Mutating a Minibinder Against a Bacterial Copper-Binding Protein

The target, a copper-binding protein from a Candidatus Rokubacteria bacterium, or possibly one domain of it: MISLARLSGQAPDGPVTMKTSPTDVGIAGFAFGPTKLTIAPGQYVTWTNADDSPHQITLAQSQERSAVLLKGQSHTQAFATAGVYEYTCGLHPNMKGSVEVK

The starting binder, a 76-residue miniprotein: SFFNFFNFFKKKAGGGSMTYKELKEAFQPLMEIVEESKNPRARSHLEALHIAFAQGLPPEVKVIMFEEVIEALEKE

Co-folded model of the target and the binder:
Amino acid sequence: MISLARLSGQAPDGPVTMKTSPTDVGIAGFAFGPTKLTIAPGQYVTWTNADDSPHQITLAQSQERSAVLLKGQSHTQAFATAGVYEYTCGLHPNMKGSVEVK
Amino acid sequence: SFFNFFNFFKKKAGGGSMTYKELKEAFQPLMEIVEESKNPRARSHLEALHIAFAQGLPPEVKVIMFEEVIEALEKE
């Protein structure tokens, strides 16, 4: 992942213009917003935790976990292959979301 | 009393670092307090804390989650 090349955030037409992607998911009130997100293959999803409580992205099929996200922290992940990727907060399993790649 | 444990834990968590051993030792009394309280929000936070232990998360994350249980009990 080449995220380090994007530290300026406002670079005109850098290699990938990810800071304005509509694929952001907020974590607030022990919920994901939006709960269901549709993206194209190779797009990134960025989860940002706005809760005081720690959260974590855990993919249902692979059981792959992000690092724990404290308030204000983010996790970014690309989805190259079409499919439906269901996920939870691994610390709060009733918090559910999905990413559909098509 | 449960209130004395509650105040002691709050002071320790806020005023200094807690070791993994101290967090483990505090978990059982916290569980008992939560069960006696019949507080569903505190129980929910306790369940999350239990998962954090099972995942082996760092003590600083567990301290935040302990504080969430305590705060839920305080608002009752």

The site lies in the target's loops. It combines nonpolar residues (F30, P54, V68, L70, L91, P93) with polar or charged ones (D52, S53, Q56, R65, H92, N94) and G90. The binder meets it with helix 3 (H45, I51, Q55), a loop (L57) and helix 4 (V61, I64, M65, E68).

All structures and changes in binding here are computed, and none is measured. Each mutant is made from the working design, the best so far, and replaces it only by outperforming it. Mutations are always in the binder.

Problem 1. Binder A52 grazes target L91, L57 rests on target V68 and L91, V61 meets target P54 and V68, and E68 hydrogen-bonds to target S53. Does the A52S, L57M, V61A, E68Q mutant weaken or strengthen the association? Solution. Weakens it, in the prediction. S52 and M57 keep the old contacts, but the shorter A61 no longer reaches target V68, and Q68 loses the hydrogen bond. Either loss could be responsible. The starting binder remains the working design.

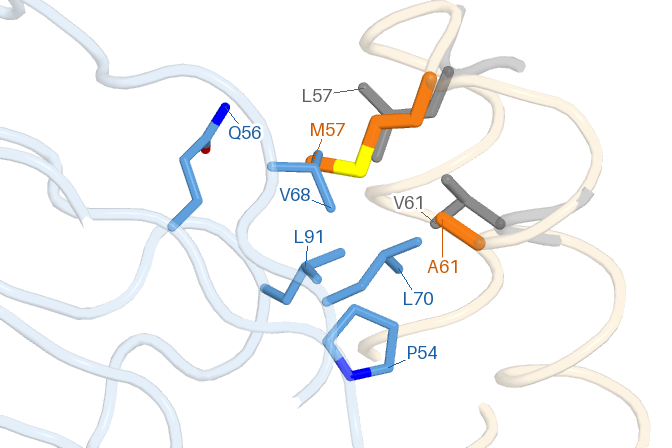
L57M and V61A near target P54, V68 and L91, with old side chains gray, new ones orange and target residues blue. Dashes in these pictures mark polar contacts in a single prediction; the text follows the consensus of the predictions, so the two can differ.

Problem 2. Binder A48 lightly brushes target L91 and H92, while Q55 hydrogen-bonds to target Q56 and lies against R65. Can you tell me whether binding gets worse or better with A48I and Q55M? Solution. Much worse, the prediction says, and the binder cannot be placed reliably, so new contacts are unknown. Methionine cannot replace the amide's hydrogen bonding, and isoleucine may crowd a space suited to alanine.

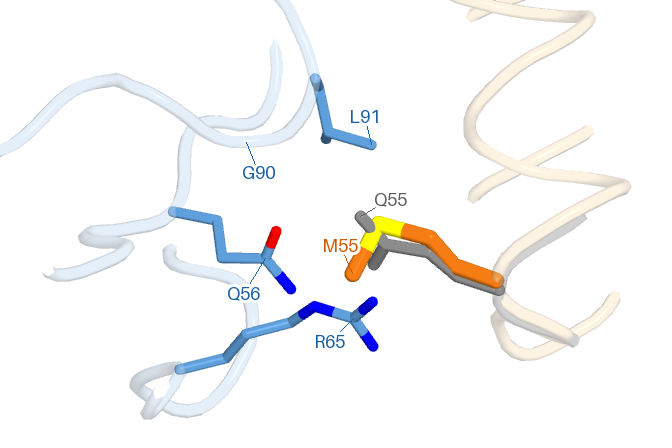
Q55M, overlaid on the working design's pose, near target Q56 and R65.

Problem 3. Binder A52 and L57 border target L91, Q55 bonds to target Q56, and I64 leans on target P54. After A52P, Q55F, L57A and I64P, how well does this binder bind? Solution. Probably far less well, with no dependable model of the complex. Prolines may disrupt both contact helices, while the other mutations remove a polar partner and shrink a nonpolar one.

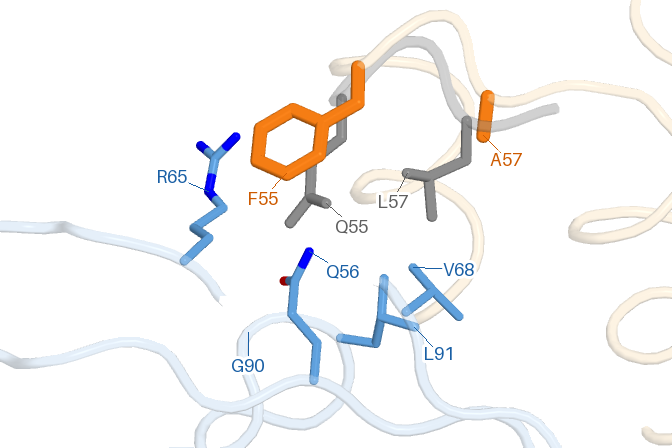
Q55F and L57A, overlaid on the working design's pose, near target Q56, R65, V68 and L91.

Problem 4. Binder Q55 and E68 hydrogen-bond to target Q56 and S53, respectively, while L57 covers target V68 and L91 and A52 skims L91. Explain whether the A52V, Q55M, L57K, E68Y mutant gains or loses affinity. Solution. It loses a great deal of predicted affinity, and its position is uncertain. Lysine would bring a charge to a greasy patch, and both hydrogen-bonding residues are replaced, so several causes are plausible.

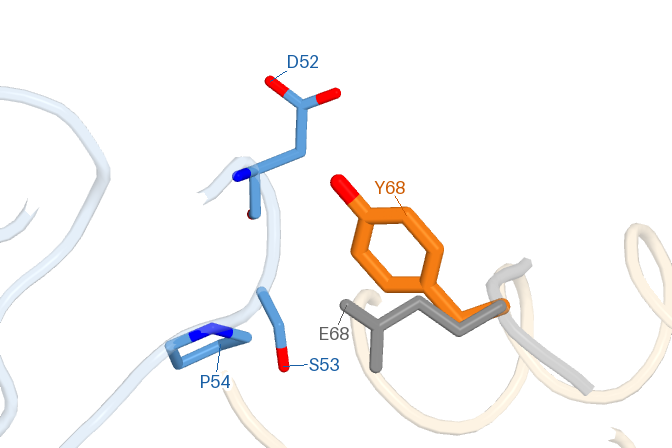
E68Y, overlaid on the working design's pose, near target D52, S53 and P54.

Problem 5. Binder A52 sits at the edge of target L91, Q55 lies by target Q56 and R65, and I64 and E68 meet target P54 and S53. I'd welcome your opinion on whether A52N, Q55E, I64A and E68S push affinity up or down. Solution. Sharply down, as modelled, and no trustworthy arrangement emerges. Glutamate might attract target R65, but any such benefit is not enough. Alanine and serine may be too short to hold helix 4 against the target.

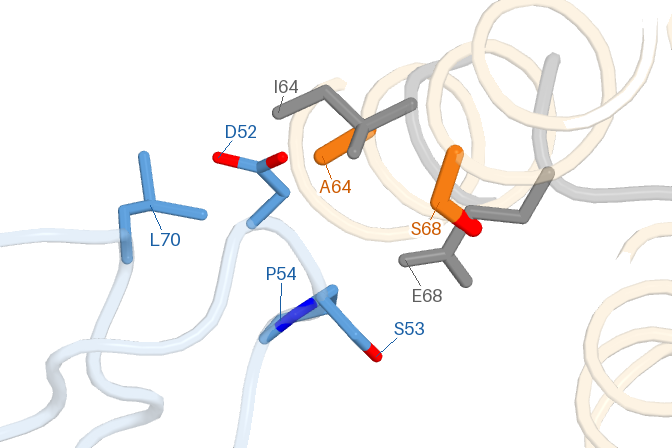
E68S and I64A near target D52, S53 and P54.

Problem 6. Binder V61 touches target P54 and V68, and M65 touches target P54 and L91. Up, down, or flat: binding after V61L and M65D? Solution. Far down, by prediction, with the binder's placement unresolved. Burying aspartate against proline and leucine would strip water from its charge, the likeliest cost. The larger L61 may also fit poorly.

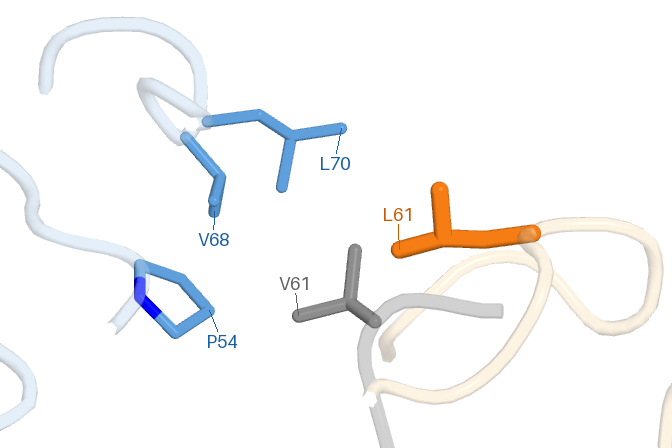
V61L, overlaid on the working design's pose, near target P54, V68 and L70.

Problem 7. Binder I51 nestles against target L91 and P93, and Q55 meets target Q56 and R65. Does the I51Y, Q55K mutant weaken or strengthen the association? Solution. It is predicted to weaken it greatly, leaving no credible bound model. The tyrosine ring may be too large for its place, and lysine would put a positive charge near target R65.

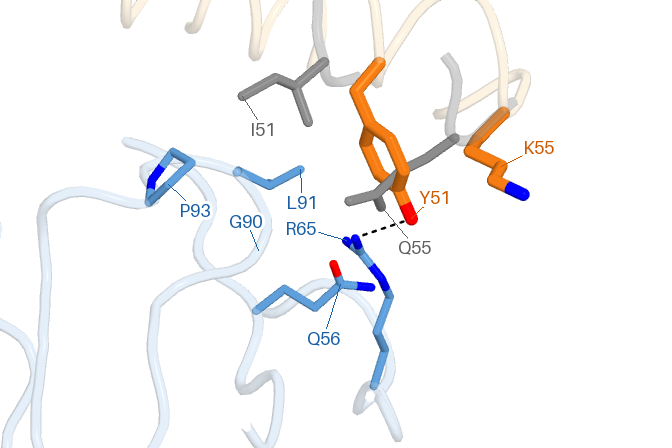
I51Y and Q55K near target Q56, R65, L91 and P93.

Problem 8. Binder L57 and V61 share target V68, and also touch target L91 and P54, respectively. Does binding get worse or better with L57F and V61I? Solution. Much worse, most likely, and the complex cannot be modelled with confidence. Both residues stay hydrophobic but grow, which suggests that this patch needs a matching shape as well as nonpolar chemistry.

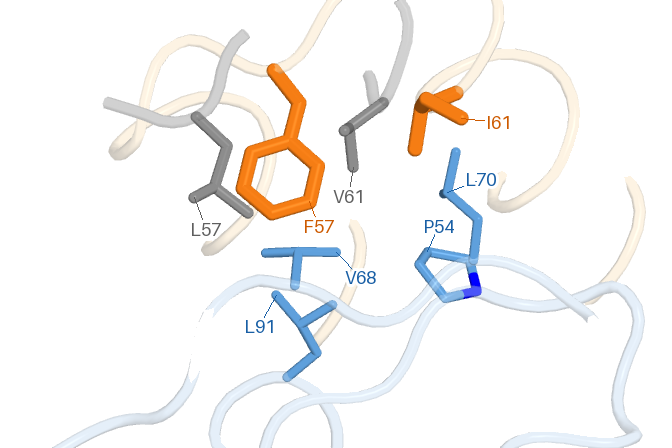
V61I and L57F near target P54, V68 and L91.

Problem 9. Binder P40 has no lasting target contact, Q55 bonds to target Q56, I64 rests on target P54, and E68 both bonds to and lies along target S53. After P40E, Q55R, I64L and E68D, how well does this binder bind? Solution. Probably less well than before. E40 stays clear of the target, L64 still meets P54, and D68 keeps the hydrogen bond with less surface contact. R55 retains the bond to target Q56 and adds one to the backbone of G90, but comes close to target R65. Repulsion between the arginines may outweigh the added bond, though the other mutations could contribute.

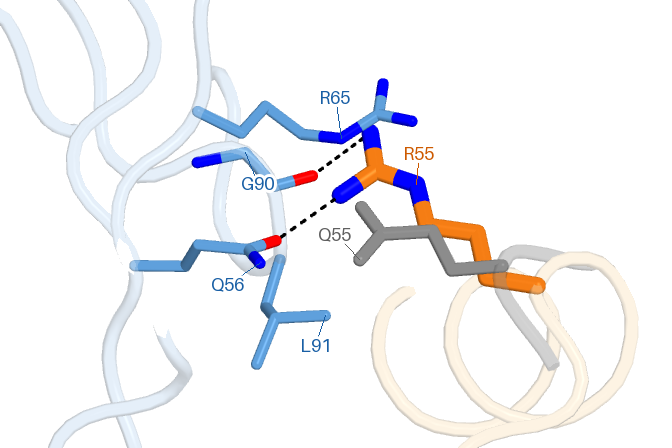
Q55R near target Q56, R65 and G90.

Problem 10. Binder I51 covers target L91 and P93, V61 and I64 flank target P54, and E68 bonds to target S53. Explain whether the I51Q, V61P, I64Q, E68H mutant gains or loses affinity. Solution. It loses heavily in the calculation, and no convincing docked position is found. Glutamines are polar substitutes at nonpolar contacts, and proline may distort helix 4.

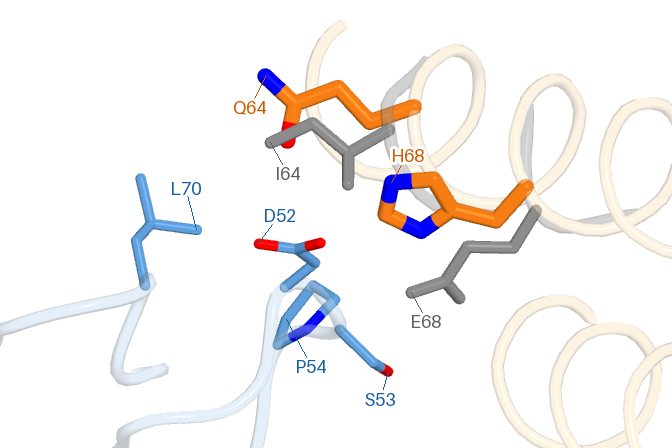
E68H and I64Q near target D52, S53 and P54.

Problem 11. Binder A48 just reaches target L91 and H92, and M65 spans target P54 and L91. In your opinion, do A48G and M65N push affinity up or down? Solution. Steeply down, as computed, with no reliable picture of the interface. Asparagine is uncharged but may still be too polar here, as aspartate may have been, and glycine could loosen helix 3.

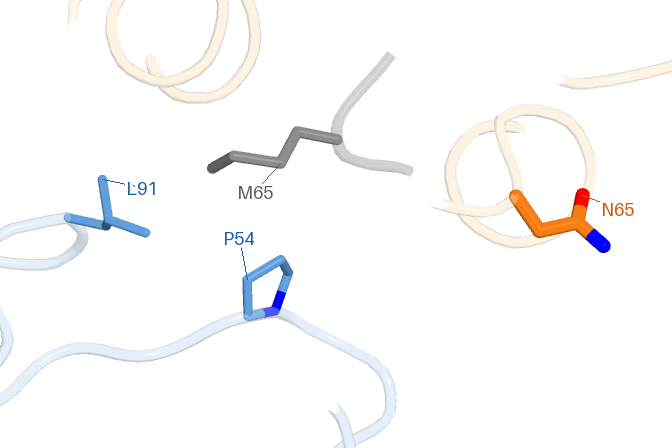
M65N, overlaid on the working design's pose, near target P54 and L91.

Problem 12. Binder H45 lies against target F30, I51 and L57 flank target L91, and E68 bonds to target S53. Up, down, or flat: binding after H45V, I51M, L57M and E68K? Solution. Well down, the prediction says, and the binding position is in doubt. Valine removes a ring from beside target F30, and lysine reverses the charge facing S53. The flexible methionines may also fit less snugly than the branched residues they replace.

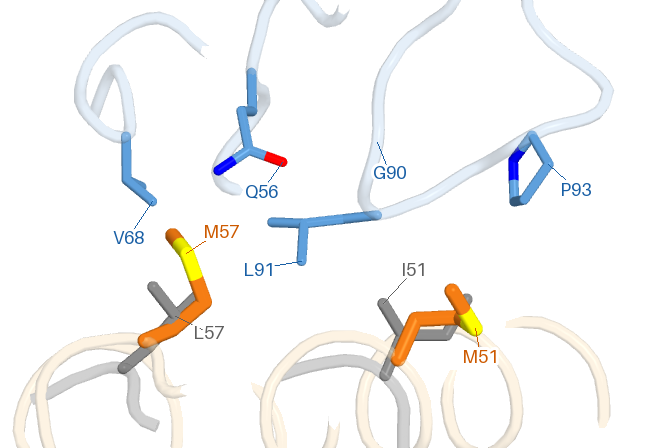
I51M and L57M, overlaid on the working design's pose, near target V68, L91 and P93.

Problem 13. Neither S44 in binder helix 3 nor K62 in helix 4 touches the target consistently. Does the S44E, K62L mutant weaken or strengthen the association? Solution. Strengthens it, in the prediction, and this mutant becomes the working design. Neither new residue makes steady contact with the target, so direct contacts do not explain the gain. The pair may stabilize the binder's helices, but that is conjecture.

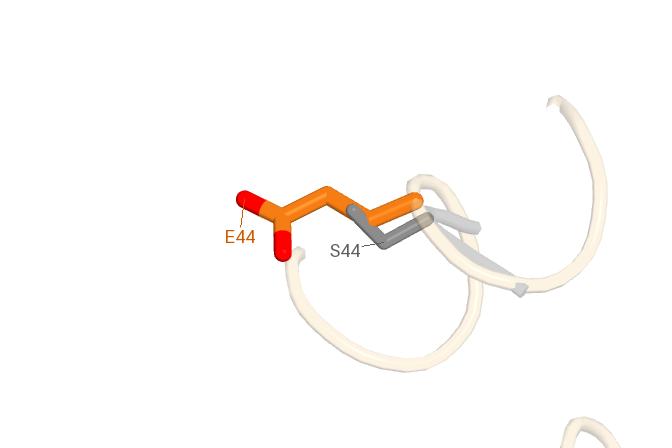
S44E, with no target residue near enough to be drawn.

Problem 14. In the working design, binder A48 now rests on target H92, while I51, M65 and, faintly, A52 touch target L91. Can you tell me whether binding gets worse or better with A48N, I51Y, A52G and M65I? Solution. Much worse, most likely, with no secure placement of the binder. Larger residues at 48 and 51 may crowd the target loop carrying L91 to P93. Glycine could weaken helix 3, and isoleucine, which branches close to the backbone, may fit poorly at 65.

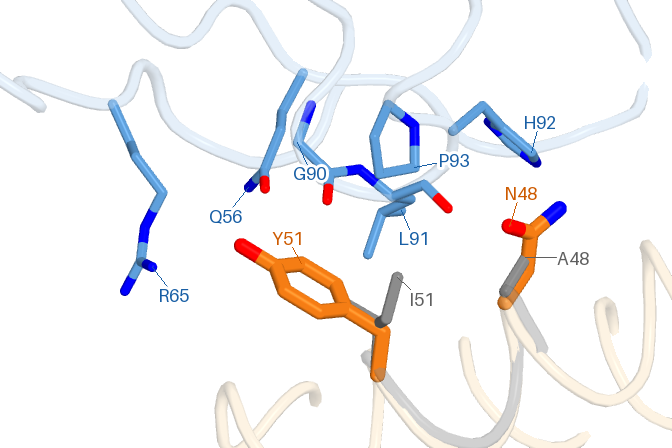
I51Y and A48N, overlaid on the working design's pose, near target L91, H92 and P93.

Problem 15. Binder H45 meets target F30, I51 meets target L91 and P93, V61 meets target P54 and V68, and E68 now bonds to both the side chain and backbone of target S53. After H45V, I51H, V61D and E68P, how well does this binder bind? Solution. Probably far less well, and its orientation cannot be established. Histidine and aspartate bring polarity to nonpolar surfaces, while proline forfeits the side-chain hydrogen bonds and may bend helix 4.

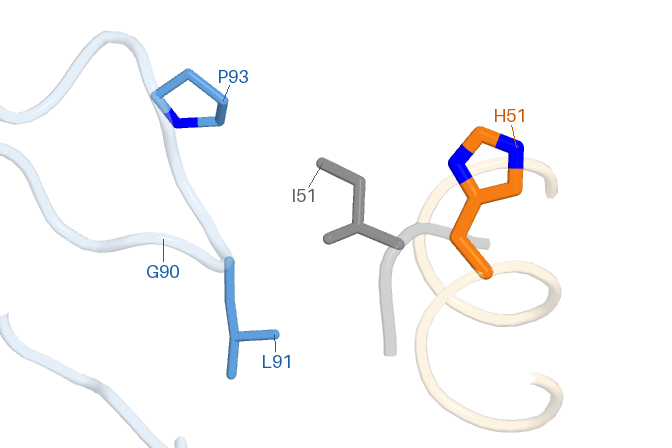
I51H, overlaid on the working design's pose, near target G90, L91 and P93.

Problem 16. Binder F6 and E67 have no regular target contact, M65 touches target P54 and L91, and E68 bonds to the side chain and backbone of target S53. Explain whether the F6V, M65L, E67F, E68D mutant gains or loses affinity. Solution. It gains predicted affinity, and all four mutations are kept. V6 and F67 make no steady target contact. L65 holds target P54 but leaves L91, which binder A48 now rests against, and D68 keeps the bond to the S53 side chain. Shorter residues may let the binder settle closer, but the contacts do not clearly explain the gain. E68D also appears in the less favorable mutant 9, and no mutation can be credited alone.

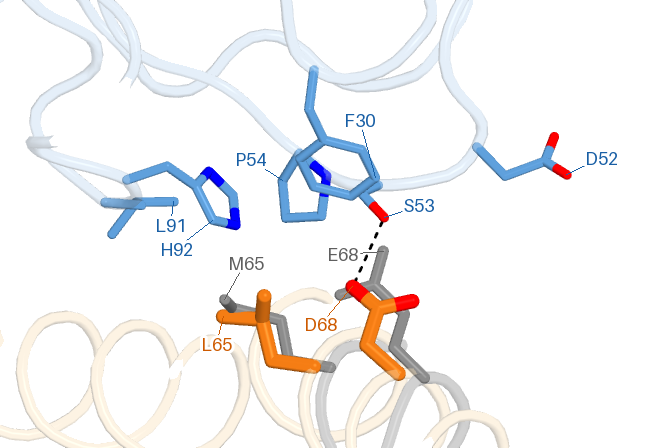
E68D and M65L near target S53, P54 and L91.

The best design overall carries F6V, S44E, K62L, M65L, E67F and E68D. It has a confidently modelled interface and is predicted to bind far better than the starting binder.

Its sequence: SFFNFVNFFKKKAGGGSMTYKELKEAFQPLMEIVEESKNPRAREHLEALHIAFAQGLPPEVLVILFFDVIEALEKE

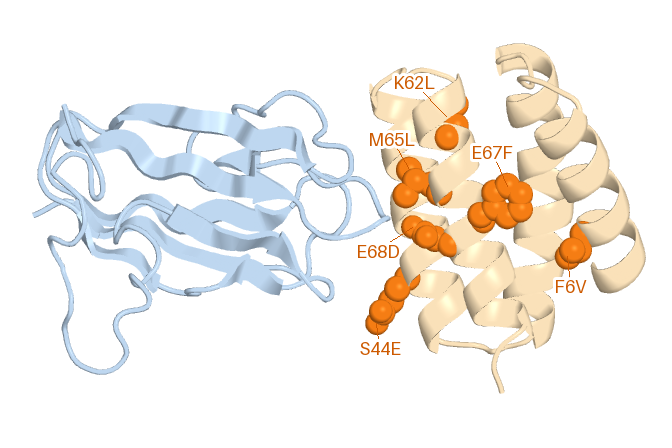
The final complex, with the target pale blue, the binder pale orange and the side chains that differ from the start as orange spheres.

What does this target want from a binder? The predictions favor a closely fitted nonpolar center: binder I51 on target L91 and P93, L57 on target V68 and L91, V61 on target P54 and V68, and I64 and L65 on target P54. They also favor small residues at binder 48 and 52, beside target L91, and keeping H45 against target F30.

Around that center, they favor a neutral amide, binder Q55, to bond with target Q56 beside the positive R65, and an acidic residue at binder 68, aspartate or glutamate, to bond with target S53. Positions outside the interface are also worth exploring, since mutating 44 and 62 together improves predicted binding.

The predictions argue against polar or charged residues in the nonpolar center, extra bulk at 48, 51, 57 or 61, a positive charge facing target R65, and proline or glycine within the contact helices. Because every mutant combines mutations, these preferences are inferences from the overall pattern.